Q: The target is the bacterial flagellar protein FliT: MAEHTAEAVLNLLKSWREAICTQVKALQEGNIETLEGFMQQSSKIQLHLQEIFKTSPRVLRDRQIAGLLRELHQDQGSIIEYLKGQTDELAREIATLRRNRTSLGGYKKKKDPSPRFMSKRT

The starting minibinder is: MPFDRLSAAELDFLWRFFREALEELPGDNDYELYLFLLVMARALIRFMSSGRRSEEEAEEAYRRYYRRFRRFRDEVRRQRRFWRDIFRFL

The predicted pose of the binder on its target:
């Protein structure tokens, strides 16, 4: 019983780690449709793990399982820093475009040959 | 990049989407929320850029994608309490 349950948990944890890697790779490649599918898959893995841990909490004392959980937690921390950067970049792009669209309504025809290192000296 | 086709109203709702969603991610260590935020934002951009949208259609699209984000966020937050306890136990 416990040995069979521990093996199932190990397999689910390994699958979750692979899903995270695949999700990040899909995001980097711009494959959003595939990304949504992988997120649904990882959500099902998490629900399955939660059911097992609620039913058989002693499985958390297994050293391999505890080790994989720690590694998974570290993986998530690293990935969230990357994703925060991606989110900030996209938000900044949107803010810039909003300002530019407002400026275009001012009747001024812009040629923006701004120097790449131009200071704000007017 | 599809931003060239977006109206000022669409850009406003897209920016509002990001601002409001980011305020609901207060330093959580749940990568799934950031990932899903990016997915929803890019899906919204793709929808808006696929055709001409009225201000009302842009608002409805914003509300639709934002509700999907919030529903997912609530699901993740319910799971997060469980996982936070697990990771702290380790």

A: All structures and outcomes here are computed by a model, and none has been tested experimentally.

Q: What does F72H do, in the binder's third helix?

A: Predicted binding is much weaker. Phe72 rests against the target's Met39; histidine keeps that contact and adds a hydrogen bond to the target's Glu36. A hydrophobic ring probably suits the methionine better than a polar one. The starting design remains the template, the one each variant is built on and compared with.

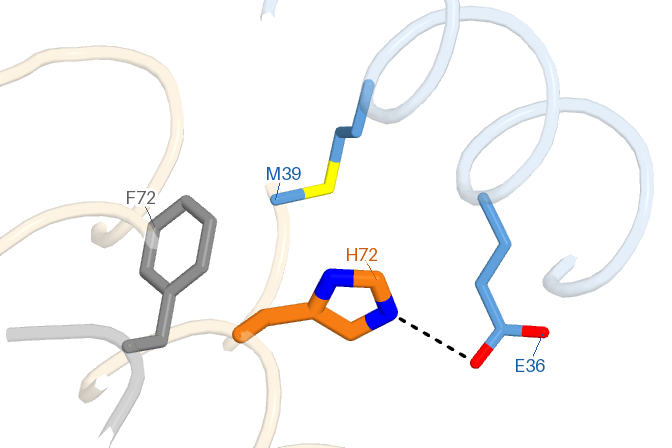
F72H beside the target's Glu36 and Met39, with the old side chain gray, the new one orange and target residues blue. The close-ups each come from a single predicted structure, whose polar contacts are dashed; the description keeps to bonds found in a majority of the models.

Q: And Y34E, in the second helix?

A: The modelled interface improves. Tyr34 touches the target's Ile80, Leu83 and Lys84, and glutamate keeps the latter two. Its negative charge may complement the lysine, though no salt bridge is predicted. The binder's Trp15 and Leu22 also gain contact with the target's Phe117. This variant becomes the template.

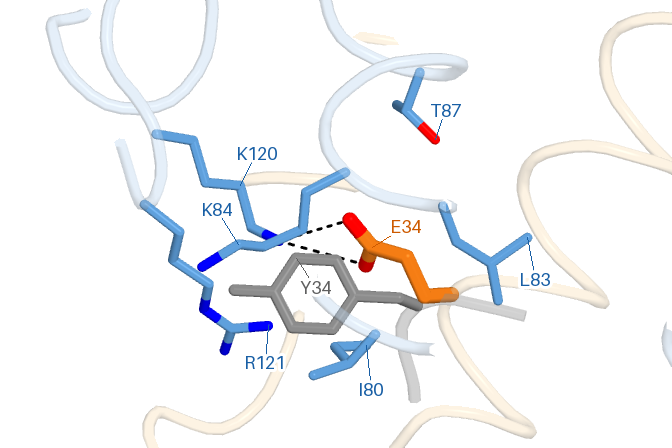
Y34E with target residues including Ile80, Leu83 and Lys84.

Q: How does L90W fare, at the binder's C-terminus?

A: It scores far below the template. Like leucine, tryptophan meets the target's Ala66, Leu69 and Arg70, and it adds a hydrogen bond to the backbone of the target's Leu60. However, the binder's Ala43 and Tyr65 lose the target's Ile32, so accommodating the large ring may disturb the fit elsewhere.

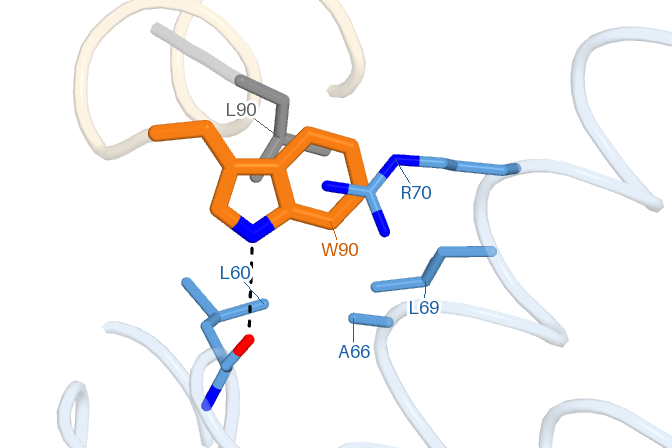
L90W with the target's Leu60, Ala66, Leu69 and Arg70, the old binder superimposed on the new pose.

Q: What about R19Q, in the first helix?

A: Predicted affinity is essentially unchanged. Arg19 only grazes the target's Phe117, and glutamine has no lasting contact, so there seems little to lose. The template keeps arginine.

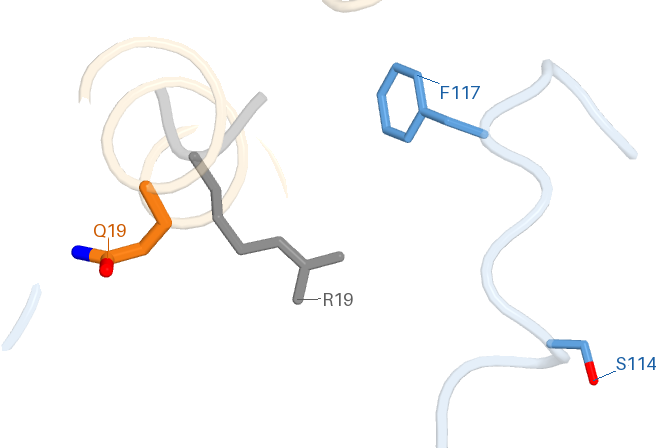
R19Q near the target's Ser114 and Phe117.

Q: What happens when position 34 is shortened with E34D?

A: The calculation strongly disfavors it. Glu34 reaches the target's Leu83 and Lys84, while aspartate touches only Leu83. Since the charge is the same, the length needed to reach the lysine probably matters.

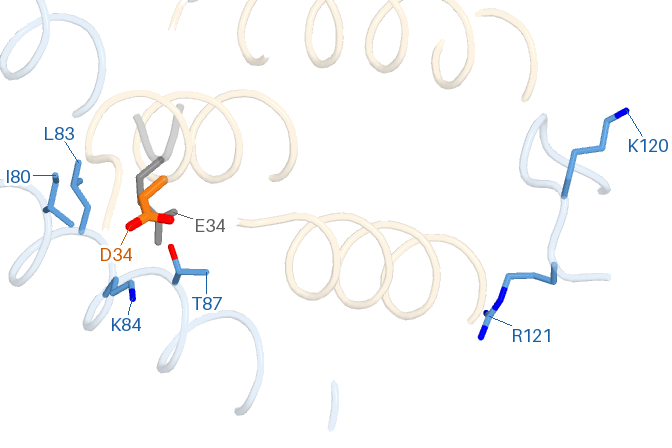
E34D with target residues including Leu83 and Lys84.

Q: And L38T, one turn along that helix?

A: The modelled interface deteriorates sharply. Leu38 lies against the target's Leu27 and Gln86, and threonine retains only Leu27. Smaller and more polar, it likely fills this spot poorly. The binder's nearby Phe36 also loses the target's Glu36 and Met39.

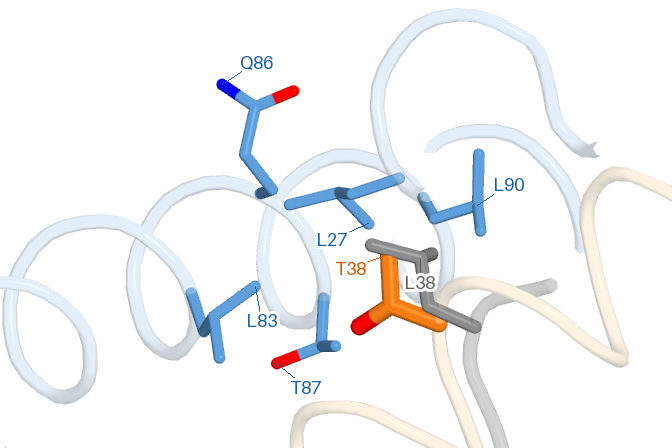
L38T with target residues including Leu27 and Gln86.

Q: What does reversing a charge with R42E do?

A: Predicted affinity decreases greatly. Arg42, in the second helix, leans on the target's Leu27 and hydrogen-bonds to its Gln86. Glutamate holds neither, and the binder settles differently. Arginine's long reach and hydrogen-bond donors appear to suit this site.

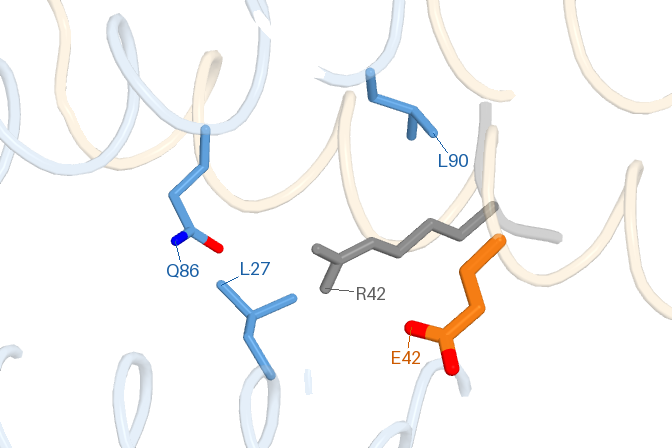
R42E with the target's Leu27, Gln86 and Leu90.

Q: F18Y adds a hydroxyl in the first helix. What follows?

A: Binding is predicted to be far weaker. Phe18 sits among the target's Thr87, Leu90, Ala91, Ile94 and Phe117. Tyrosine gains a hydrogen bond to the Thr87 backbone but loses Phe117, as do the binder's Trp15 and Leu22. The hydroxyl may unsettle this largely nonpolar cluster.

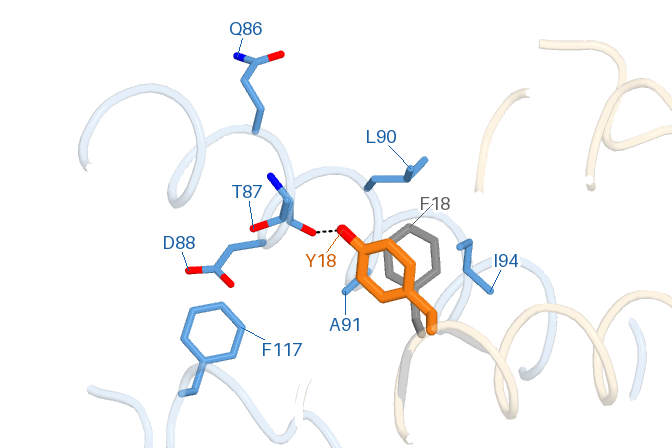
F18Y with target residues including Thr87, Leu90, Ala91, Ile94 and Phe117.

Q: How about F87L, in the fourth helix?

A: This variant scores well below the template. Phe87 spans the target's Leu69 and His73, whereas leucine meets only His73. The broader ring is probably needed to cover both in this arrangement.

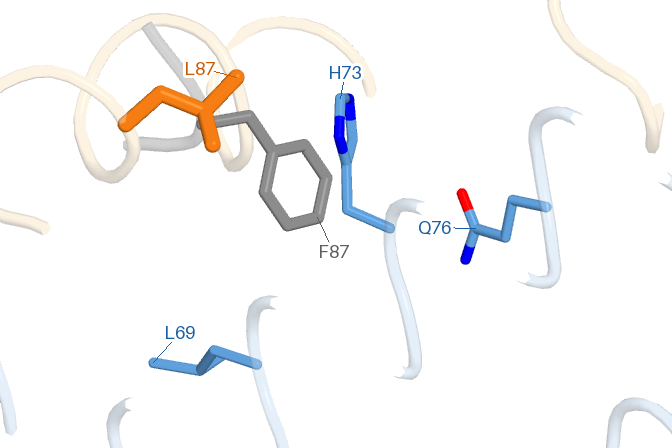
F87L with the target's Leu69, His73 and Gln76.

Q: And R68Y, in the third helix?

A: It is heavily disfavored by the calculation. Arg68 touches the target's Ile32 and forms salt bridges with its Glu33 and Glu36. Tyrosine merely contacts Glu36, and the binder repositions. Although the binder's Arg71 now pairs with Glu36, this acidic patch seems to call for a positive charge at position 68.

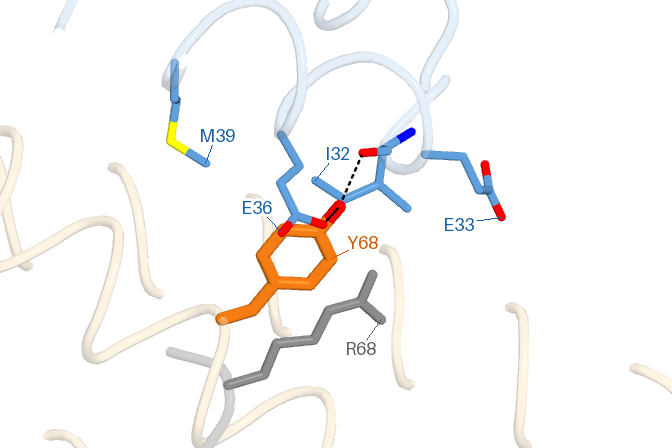
R68Y with the target's Ile32, Glu33, Glu36 and Met39.

Q: What comes of Y31L, early in the second helix?

A: Predicted affinity falls steeply. Tyr31 nestles among the target's Ile20, Gln76, Ile79 and Ile80 and hydrogen-bonds to its Gln23. Leucine gives up all of these and touches only the target's Lys84. Leaving that mostly hydrophobic pocket is the likely cost.

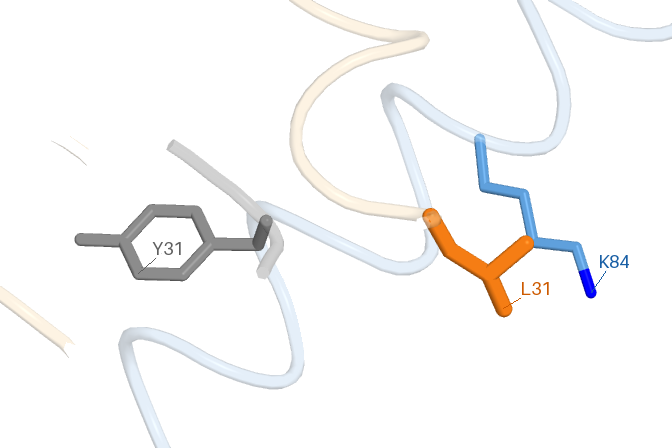
Y31L with the target's Lys84, the old binder superimposed on the new pose.

Q: What about Y65D, in the third helix?

A: The modelled interface deteriorates badly. Tyr65 covers the target's Ile32, while aspartate finds no stable partner and the binder moves. A short, charged side chain is presumably a poor cover for isoleucine, especially near the target's acidic Glu33 and Glu36.

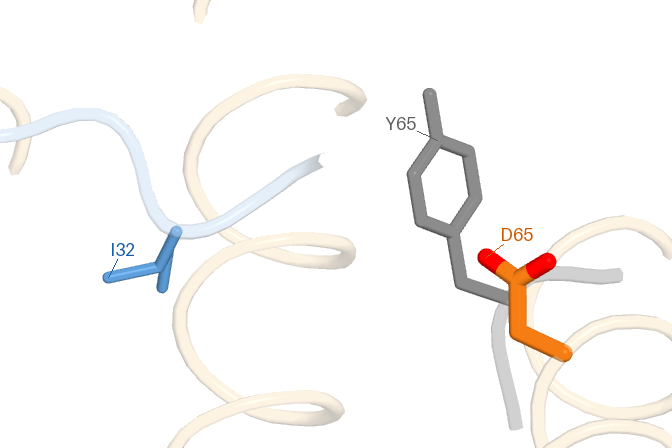
Y65D with the target's Ile32.

Q: How does L11F do, in the first helix?

A: Predicted binding weakens greatly. Leucine and phenylalanine both touch the target's Leu97, Arg98 and Arg101, so the local contacts do not explain it. The binder's Trp15 loses the target's Ala95, which may mean the ring nudges the helix.

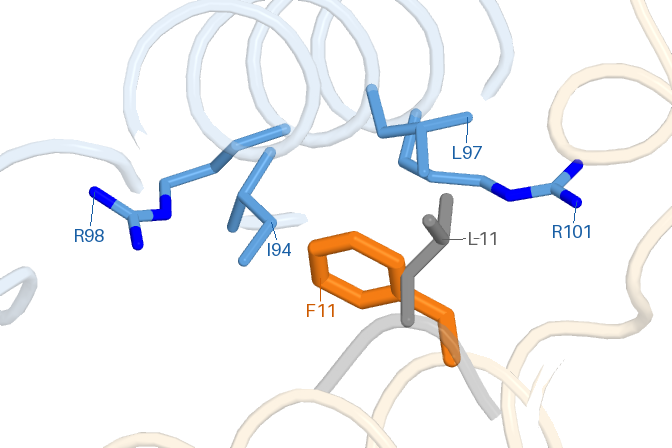
L11F with the target's Ile94, Leu97, Arg98 and Arg101.

Q: And L25Y, in the loop after that helix?

A: It scores far below the template. Leu25 just brushes the target's Arg121, and tyrosine has no persistent contact. The binder sits differently, with its Tyr31 losing the target's Ile20, but the contacts at position 25 offer no clear reason.

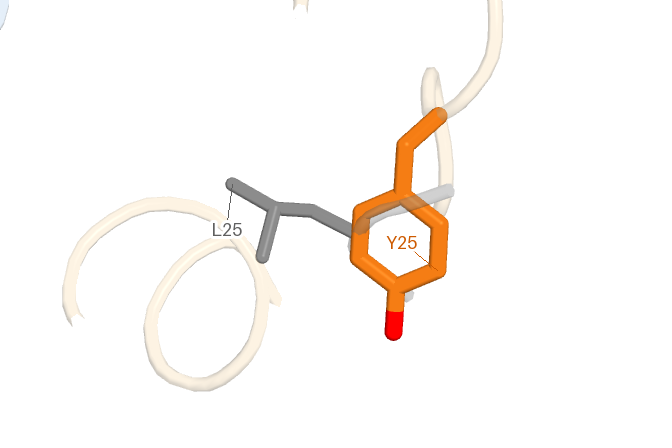
L25Y with the old binder superimposed on the new pose and no target residue near enough to draw.

Q: Back at position 38, what does L38R do?

A: Predicted affinity decreases markedly. Arginine keeps leucine's contacts with the target's Leu27 and Gln86 and adds a hydrogen bond to Gln86. Yet the binder is displaced, and its first helix loses contacts with the target's Ile94 and Phe117. Together with threonine, this suggests a preference for a medium-sized hydrophobic residue.

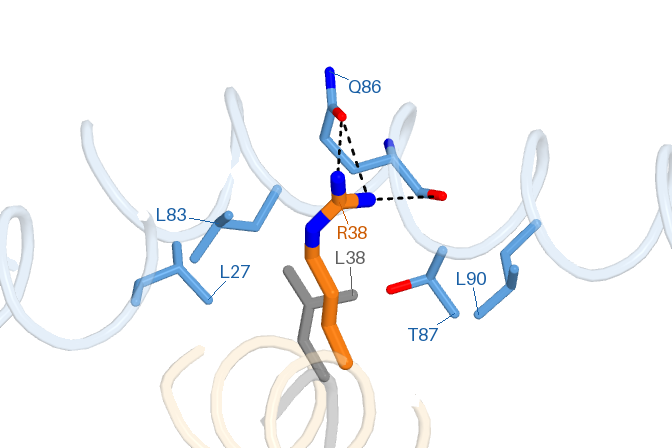
L38R with target residues including Leu27 and Gln86.

Q: What about E32D, in the second helix?

A: Predicted binding is stronger. In the template, Glu32 hydrogen-bonds to the target's Gln23 and Ser42 and touches its Met39. Aspartate trades these for a hydrogen bond to the target's Gln46. Meanwhile, the binder's Asn29 gains a hydrogen bond to the target's Lys84, and its Tyr31 regains the target's Leu83. The shorter side chain may let this region seat better. The substitution joins Y34E in the template.

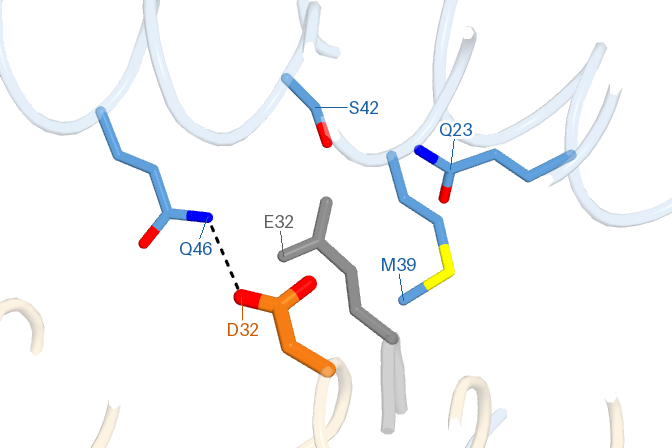
E32D with the target's Gln23, Met39, Ser42 and Gln46.

Q: And Y31V, right next to it?

A: It scores about level with the template, which keeps tyrosine. Valine retains the target's Gln76, Ile79 and Ile80 but loses its Ile20, Leu83 and the hydrogen bond to Gln23. Unlike leucine, it stays in the pocket, so occupying that spot may matter more than the ring or hydroxyl. The comparison is imperfect, because the leucine variant still had Glu32.

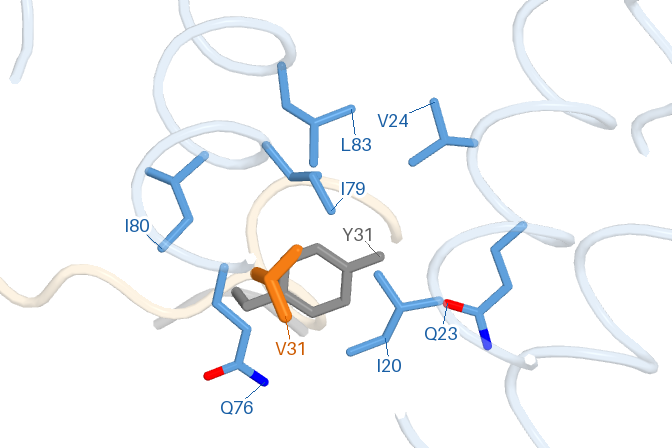
Y31V with target residues including Ile20, Gln23, Gln76, Ile79, Ile80 and Leu83.

Q: Which design comes out best overall?

A: The one carrying Y34E and E32D, which scores above the start and has a confidently predicted interface: MPFDRLSAAELDFLWRFFREALEELPGDNDYDLELFLLVMARALIRFMSSGRRSEEEAEEAYRRYYRRFRRFRDEVRRQRRFWRDIFRFL

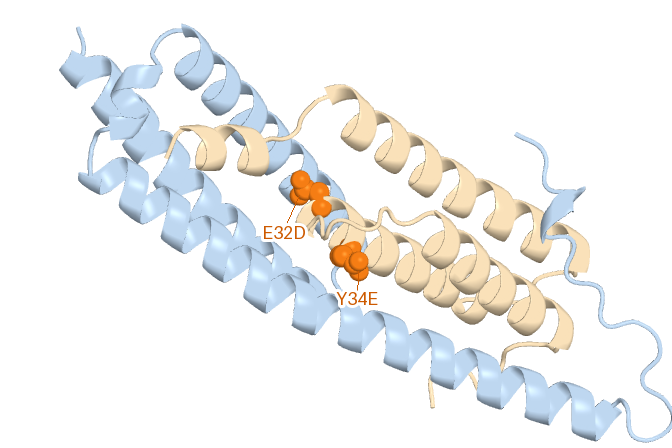
The whole final complex, with the target pale blue, the binder pale orange and the side chains that differ from the start as orange spheres.

Q: What does FliT want from a binder?

A: The predictions favor hydrophobic coverage across several target helices. On the binder, that means Leu11 and Phe18 along the target's stretch from Thr87 to Arg101, Leu38 against its Leu27, and Phe72 against its Met39. Position 31 appears to need a side chain that stays by the target's Ile79 and Ile80, as tyrosine and valine do. At the C-terminal end, Phe87 and Leu90 are preferred near the target's His73 and Ala66, respectively. The binder's Trp15, Phe82 and Trp83 also contribute broad contacts, though no variant probes them.

Among polar residues, the calculation favors Arg42 by the target's Gln86 and Arg68 by its Glu36. Acid length matters, with glutamate preferred at binder position 34, reaching the target's Lys84, and aspartate at 32, meeting its Gln46.

The predictions argue against bulkier rings at binder positions 11, 25 and 90, acids at 42 and 65, and added polarity at 18, 38 and 72. A new hydrogen bond alone is no assurance, since F72H, L90W, F18Y and L38R each gain one and all have much weaker predicted binding.